# Fitting a Helical Minibinder to Magnesium-Dependent Phosphatase 1

A surface of mixed charge poses an awkward problem in recognition. Charged groups give up water when a partner covers them, and a side chain placed to attract one may repel its neighbor. The site considered here, on magnesium-dependent phosphatase 1, was such a surface, formed mostly of loops in which acidic, basic and aromatic residues lay close together.

Target sequence: MARLPKLAVFDLDYTLWPFWVDTHVDPPFHKSSDGTVRDRRGQDVRLYPEVPEVLKRLQSLGVPGAAASRTSEIEGANQLLELFDLIRYFVHREIYPGSKVTHFERLQQKTGIPFSQMIFFDDERRNIVDVSKLGVTCIHIQNGMNLQTLSQGLETFAKAQTGP

Starting sequence of the 74-residue minibinder: SSAVFERLRELIEDYKLPMELQEEIIKILEGNPRDRAKRILFRMKELELQGISIEEIHEKLREFLEEVEREINQ

Computed backbone of the complex, before any changes:
């Protein structure tokens, strides 16, 4: 059996959903009678289509999830996770401004999981550079999370565990 | 909030925008900084998602900024 990470950490903006929650939309959000999530101005907000299946796949593999976001729109980000029914996939949510090094240090303190046993998915190269210095396996994504990106990321993690 | 402007600054750095584009952005922001910053950010992200070269991003952004400037000067 290929080695799996002990924690999978996800950025939110442009990783789980195709927007910046502190910029492109106007919280608070609500779920309309047709099941659509909308912001205060009635604008539709949606996940990338495969995100629920990505998180379900990790859960079936026994890999807990966590969120790490630099957004200042903390309440709105948490509300979206609730409305999209994603909270149950995350053992911790680190959502506040600042370098993601801080987010990962707190995740390690809370979970006891070494950085070398974590995988991280993020669309911003700045975050990838900063967090990889901790020894986390970081996957730079460009079109949001999907099953292919998850599969490739898990393969990259497994290869990193066997070393050179 | 300052998140919009911090993100704009980060994208200017990440895409290595030439000085003339940076100056045009500053000029455009003077009248309505927050809403205009949001328009520019959204356009920059759209261009990134097209998977085009950095040089093409600069060219298309220049066209967009010229369009915004024409709207402002009506």
């Amino acid at each position: 059996m290929a080695r799996l990470p002990k924690l999978a950490v996800f950025d939110l903006d442009y990783t789980l959903w195709p927007f910046w929650v502190d910029t492109h939309v106007d919280p608070p959000f609500h779920k309309s009678s047709d099941g659509t999530v909308r912001d205060r101005r009635g604008q539709d907000v949606r996940l990338y289509p495969e995100v629920p299946e990505v998180l379900k796949r990790l859960q079936s593999l026994g890999v807990p999830g966590a969120a790490a976001s630099r957004t200042s729109e903390i309440e709105g980000a948490n509300q979206l996770l609730e409305l999209f029914d994603l909270i149950r996939y995350f053992v911790h949510r680190e959502i506040y401004p600042g370098s993601k090094v801080t987010h990962f240090e707190r995740l390690q303190q809370k979970t006891g999981i070494p950085f070398s046993q974590m995988i991280f998915f993020d669309d911003e190269r700045r975050n990838i550079v900063d967090v990889s210095k901790l020894g986390v396996t970081c996957i730079h994504i460009q079109n949001g999370m999907n099953l292919q990106t998850l599969s490739q990321g898990l393969e990259t993690f497994a290869k990193a565990q066997t070393g050179p | 909030s300052s998140a919009v402007f911090e993100r704009l600054r980060e994208l200017i750095e990440d895409y290595k925008l030439p000085m003339e584009l940076q100056e045009e952005i500053i000029k455009i922001l003077e009248g309505n900084p927050r809403d205009r910053a949001k328009r520019i950010l959204f356009r920059m992200k759209e261009l990134e998602l097209q998977g085009i070269s950095i040089e093409e991003i600069h060219e298309k952004l220049r066209e967009f900024l010229e369009e915004v400037e024409r709207e402002i000067n009506q």

All structures and binding effects were predicted by computation, and none was measured. Each step was compared with the baseline, meaning the best design up to that point.

## 1. Leu11Ile

In the predictions, Leu11Ile appeared to impair binding and was not kept. Binder Leu11, in helix 1, had no consistent target contact, and the variant could not be placed reliably, so contacts did not explain the loss. Isoleucine branches near the backbone and may have suited the helix less well.

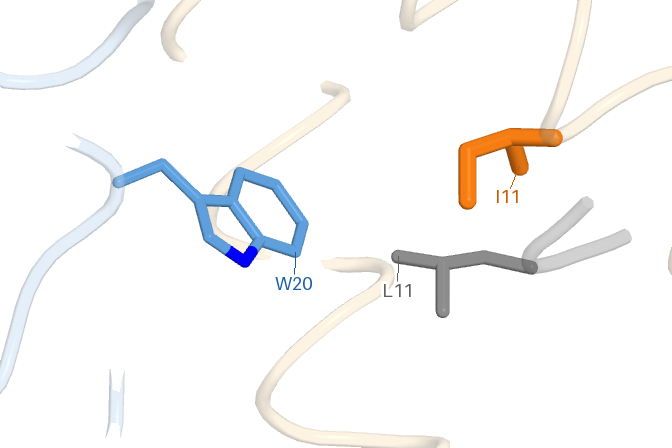
Leu11Ile near target Trp20, with the old side chain in gray, the new one in orange and the target in blue. Throughout, dashed lines are the polar contacts of just the one model drawn; some don't hold up in repeat predictions, and the text doesn't count them.

## 2. Leu41Glu

Had Leu41Glu been adopted, it would have given a poorer predicted binder than the baseline. Leu41, in binder helix 3, rested against target Trp20, whereas the variant had no well-defined binding mode. A carboxylate was probably a poor substitute for hydrocarbon beside the indole ring.

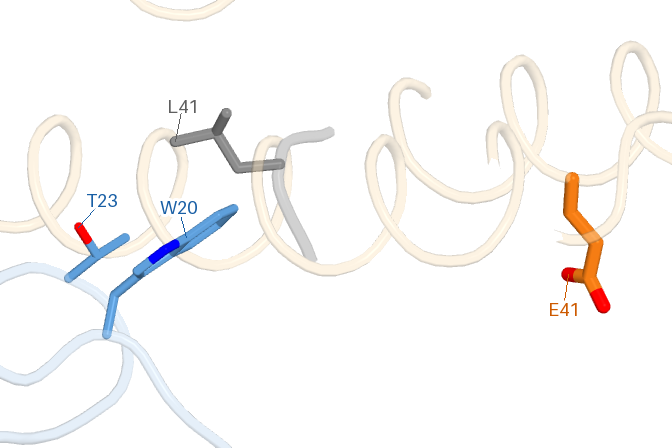
Leu41Glu, overlaid on the earlier pose, with target Trp20 and Thr23.

## 3. Asp14Glu

With Asp14Glu on the binder, computed affinity fell below the baseline. Asp14, in helix 1, had formed a salt bridge with target Arg126, and no dependable complex emerged after the replacement. Since the charge was conserved, the extra length or flexibility of glutamate may have been the difficulty.

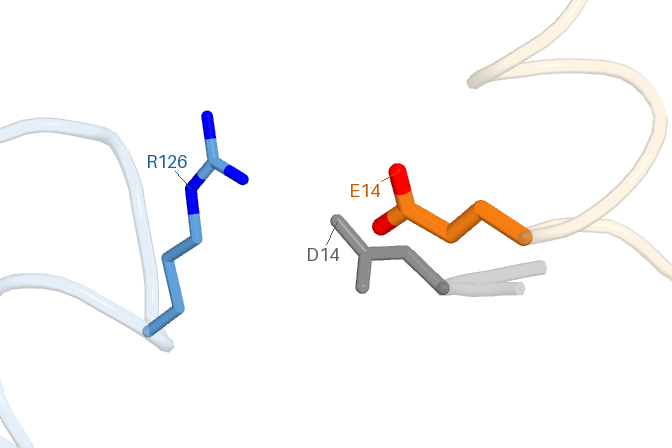
Asp14Glu beside target Arg126.

## 4. Lys45Glu

In models of the complex, the Lys45Glu variant bound less favorably than the baseline. Lys45, in binder helix 3, lay against target Tyr14 and Trp20 while pairing with target Asp123. The variant's position was uncertain, but glutamate would offer less hydrocarbon to the rings and repel the aspartate.

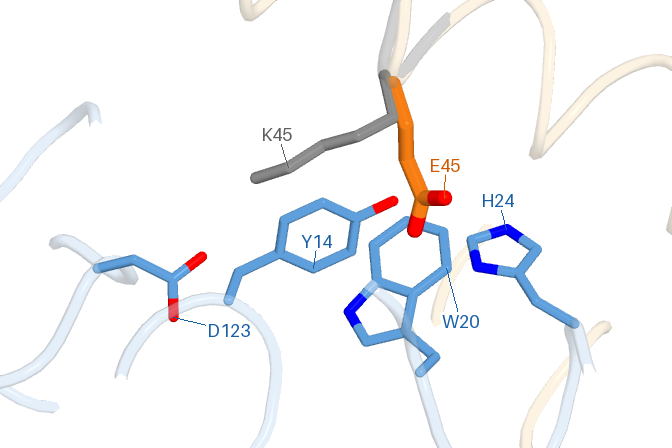
Lys45Glu, overlaid on the earlier pose, with target Tyr14, Trp20, His24 and Asp123.

## 5. Leu49Phe

The binder with Leu49Phe was expected to bind about as avidly as the baseline, which stayed unchanged. Leu49, in helix 3, only grazed target Gln142 and Asn143, while phenylalanine settled against target Tyr14 and Gln142. Binder Arg7 gained a hydrogen bond to target Thr23, and binder Glu10 lost both its salt bridge to target Arg70 and its proximity to the like-charged target Glu124. Gains and losses apparently cancelled.

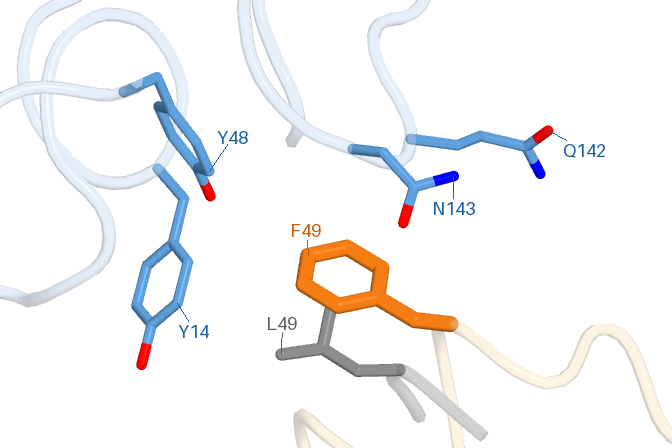
Leu49Phe among target Tyr14, Tyr48, Gln142 and Asn143.

## 6. Leu41Tyr and Phe42Asn

Together, Leu41Tyr and Phe42Asn appeared to weaken modelled binding and were dropped. In binder helix 3, Leu41 had touched target Trp20 and Phe42 had touched target His24. The variant found no convincing orientation. Added bulk at the first position or added polarity at the second could have been responsible.

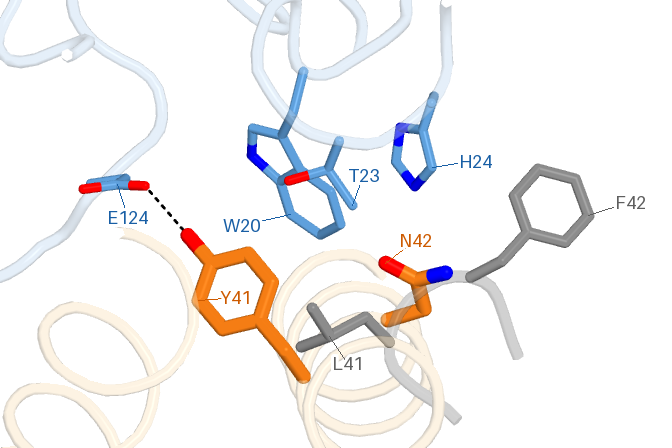
Leu41Tyr and Phe42Asn with target Trp20, Thr23, His24 and Glu124.

## 7. Val4Asn and Lys45Thr

When Val4Asn and Lys45Thr were made, the baseline remained the better predicted binder. Val4, in binder helix 1, had merely brushed target Thr23, and the variant could not be positioned with confidence. Threonine lacked the reach and charge with which Lys45 had engaged target Tyr14, Trp20 and Asp123. That explanation agreed with step 4, although Val4Asn may also have contributed.

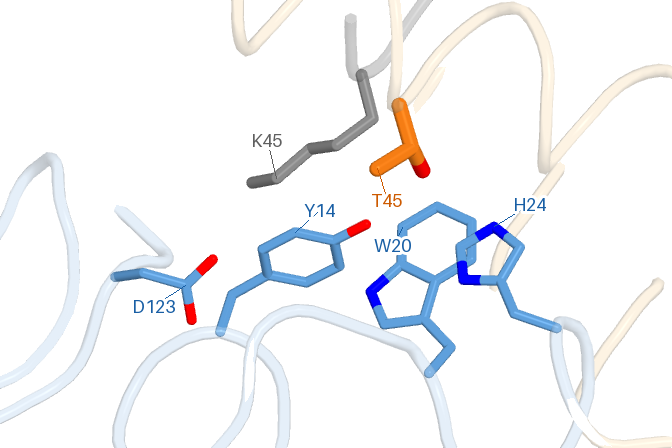
Lys45Thr with target Tyr14, Trp20, His24 and Asp123.

## 8. Glu10Met

With Glu10Met on the binder, predicted affinity rose greatly, and this variant became the baseline. Glu10, in helix 1, had paired with target Arg70 and leaned on target Arg126, but it also sat near target Glu124. Methionine lay against Arg70 without bringing a negative charge, and relief of the repulsion plausibly outweighed the lost ion pair.

Elsewhere, binder Arg7 gained a salt bridge to target Asp13 and packing against target Asp22, while binder Glu6 met target Ser72. Binder Glu13 lost its bridge to target Arg126.

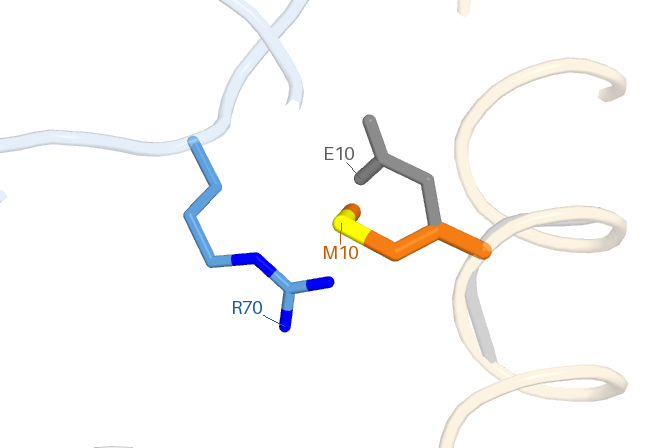
Glu10Met beside target Arg70, with the old binder overlaid on the new pose.

## 9. Ala3Glu

In the modelled complex, the Ala3Glu variant bound far less favorably than the new baseline. Ala3, in binder helix 1, had fitted against target Asp22. The variant had no reliable placement, suggesting that this orientation could not accommodate a larger, acidic group beside the aspartate.

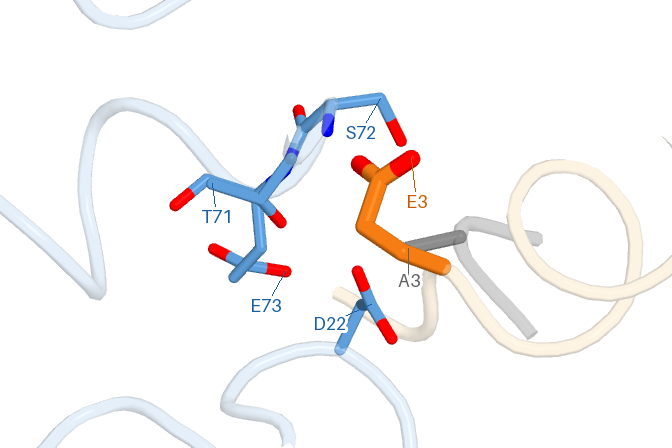
Ala3Glu, overlaid on the earlier pose, with target Asp22, Thr71, Ser72 and Glu73.

## 10. Asp14Lys

The binder with Asp14Lys was expected to bind much less avidly than the baseline. Binder Asp14 by then formed a salt bridge with target Arg70 and met target Arg126 through packing and a backbone hydrogen bond. No clear binding mode survived, probably because lysine would face two positive side chains in that orientation.

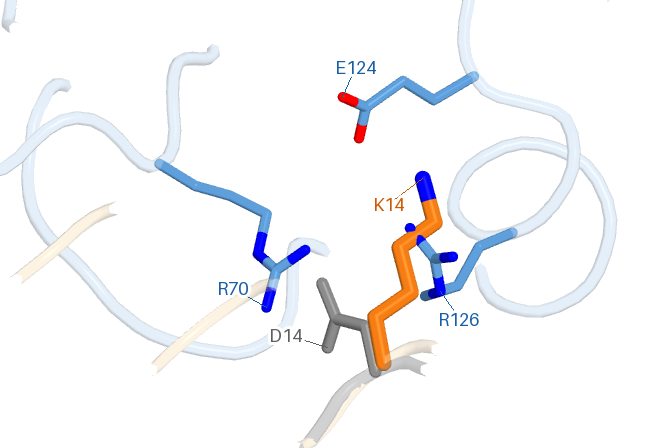
Asp14Lys, overlaid on the earlier pose, with target Arg70, Glu124 and Arg126.

## 11. Ala3Leu and Leu41Glu

Ala3Leu with Leu41Glu appeared to impair computed binding severely, and neither was retained. Binder Ala3 had contacted target Asp22, and binder Leu41 had contacted target Trp20 and Thr23. The variant's arrangement was unresolved. Leu41Glu had already been unfavorable alone, so any further cost from crowding at position 3 remained uncertain.

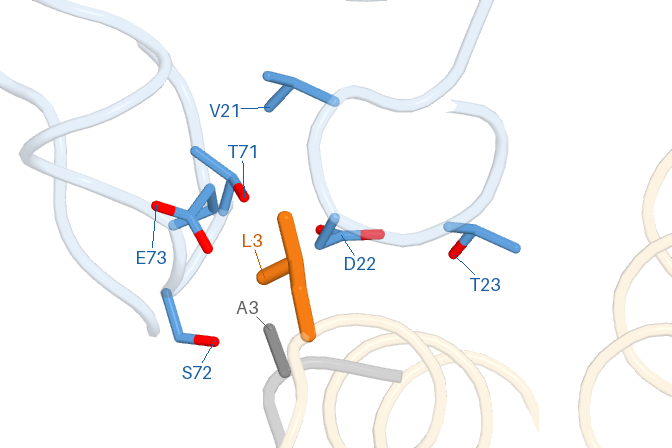
Ala3Leu, overlaid on the earlier pose, with target residues including Asp22, Thr23, Ser72 and Glu73.

## 12. Glu6Val

Once Glu6Val was made, the baseline was outperformed in predicted binding, and the replacement was carried forward. Both side chains at this position in binder helix 1 rested on target Ser72, so the contacts did not explain the gain. Valine may have made the same contact without the cost of partly dehydrating a charge.

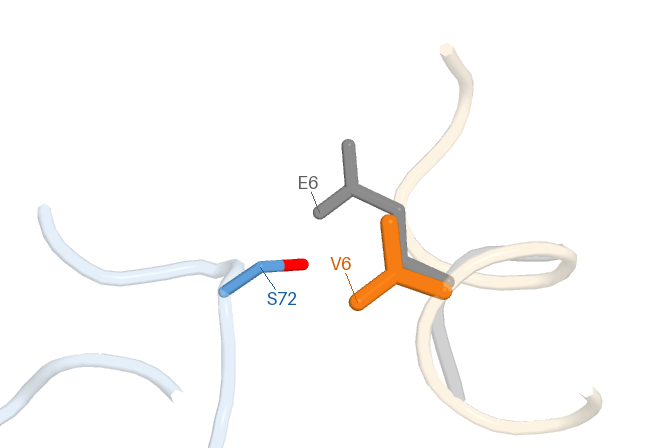
Glu6Val beside target Ser72.

## 13. Leu11Met and Phe42Ile

With Leu11Met and Phe42Ile on the binder, computed affinity increased, and both entered the baseline. Met11 preserved a contact with target Trp20 that Leu11 had by then acquired. Ile42 only skimmed target Thr23 and His24, where phenylalanine had packed, and binder Ala3 gained contact with target Glu73. A flexible methionine or a smaller residue at position 42 may have eased the fit, but neither was tested alone.

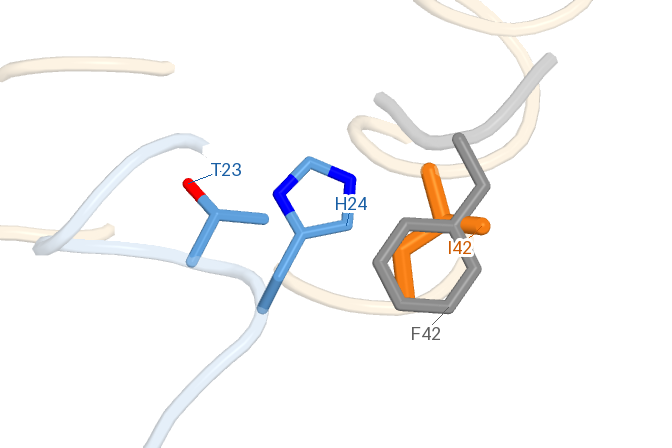
Phe42Ile with target Thr23 and His24.

## 14. Ala3Glu and Asp14Lys

In models of the complex, the variant with Ala3Glu and Asp14Lys bound about as favorably as the baseline and was not adopted. The binder shifted: its position 3 left target Glu73 to form salt bridges with target Arg70 and Arg126, the former partners of Asp14, while Lys14 made no lasting contact.

Binder Arg7 gave up its bridge to target Asp13 and its packing against target Asp22, pairing with target Glu124 but approaching the like charge of Arg126. Binder Met10 also reached that arginine, and binder Val6 left target Ser72. Each replacement had been very unfavorable alone on an earlier baseline. Together they apparently allowed another orientation, in which the target's arginines still received a carboxylate.

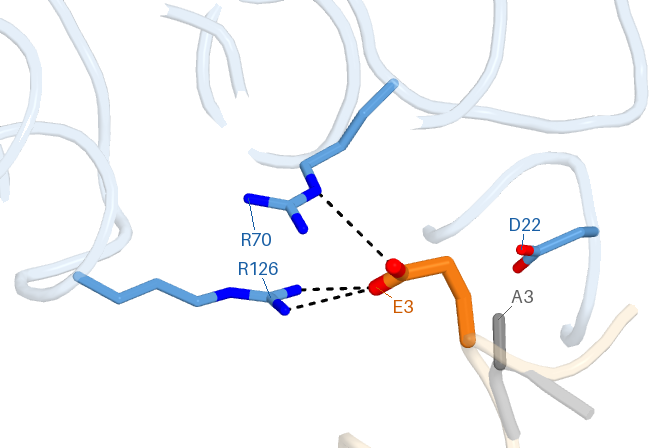
Ala3Glu with target Asp22, Arg70 and Arg126, the old binder overlaid on the new pose.

## 15. Lys38Asn

The binder with Lys38Asn was expected to bind far less avidly than the baseline. Lys38, in helix 3, had formed a salt bridge with target Asp26, and the variant yielded no trustworthy complex. Short, neutral asparagine presumably could not replace that ion pair.

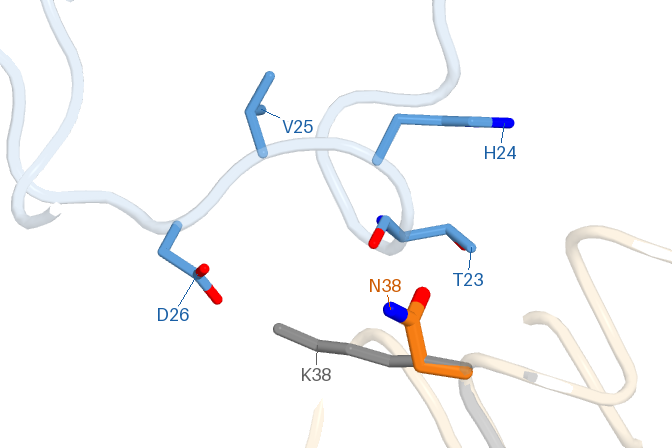
Lys38Asn, overlaid on the earlier pose, with target Thr23, His24, Val25 and Asp26.

## 16. Lys38His

Lys38His appeared to weaken predicted binding sharply and was set aside. Histidine lay against target Thr23 and hydrogen-bonded to its backbone, but the bridge to target Asp26 was lost. Binder Ala3 also moved from target Glu73 to target Asp22. The new contacts apparently could not compensate for lysine's reach and charge.

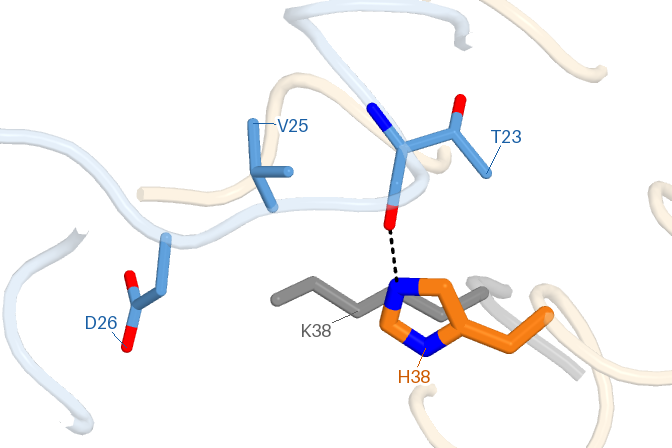
Lys38His with target Thr23, Val25 and Asp26.

## The resulting design and the site's preferences

The best design came from step 13 and carried Glu6Val, Glu10Met, Leu11Met and Phe42Ile. It was predicted to bind far better than the starting design, through a confidently modelled interface.

Final sequence: SSAVFVRLRMMIEDYKLPMELQEEIIKILEGNPRDRAKRILIRMKELELQGISIEEIHEKLREFLEEVEREINQ

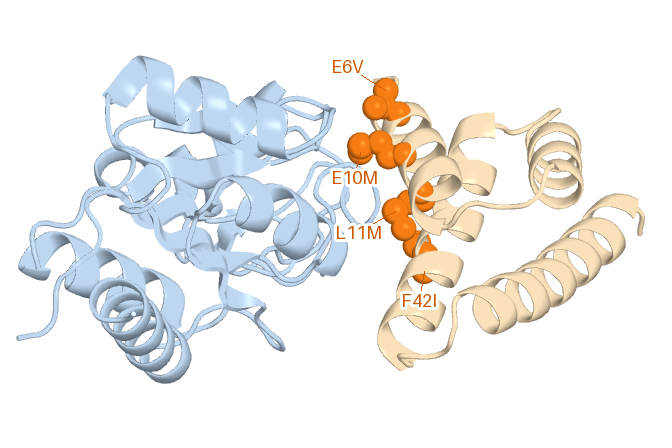
The final complex, with the target in pale blue, the binder in pale orange and the side chains that differ from the start as orange spheres.

On binder helix 1, the predictions favored nonpolar side chains at two formerly acidic positions: Met10 against target Arg70, and Val6 against target Ser72 and Pro97. They also favored a small Ala3 beside target Glu73 and a short, acidic Asp14 paired with target Arg70 and Arg126, despite nearby Glu124. Binder Arg7 bridged target Asp13 and Asp22 but was never varied.

On binder helix 3, they favored long, positive side chains, with Lys38 reaching target Asp26 and Lys45 reaching target Asp123. Target Trp20 gathered hydrocarbon from binder Arg7, Met11, Leu41 and Lys45. Met11 and Ile42 were supported only as a pair.

The predictions argued against removing either lysine, putting an acid at binder position 41, or leaving one at position 10 near target Glu124. They also disfavored an acid at binder position 3 or a base at position 14 alone; the two were tolerated together in a shifted pose, without predicted gain.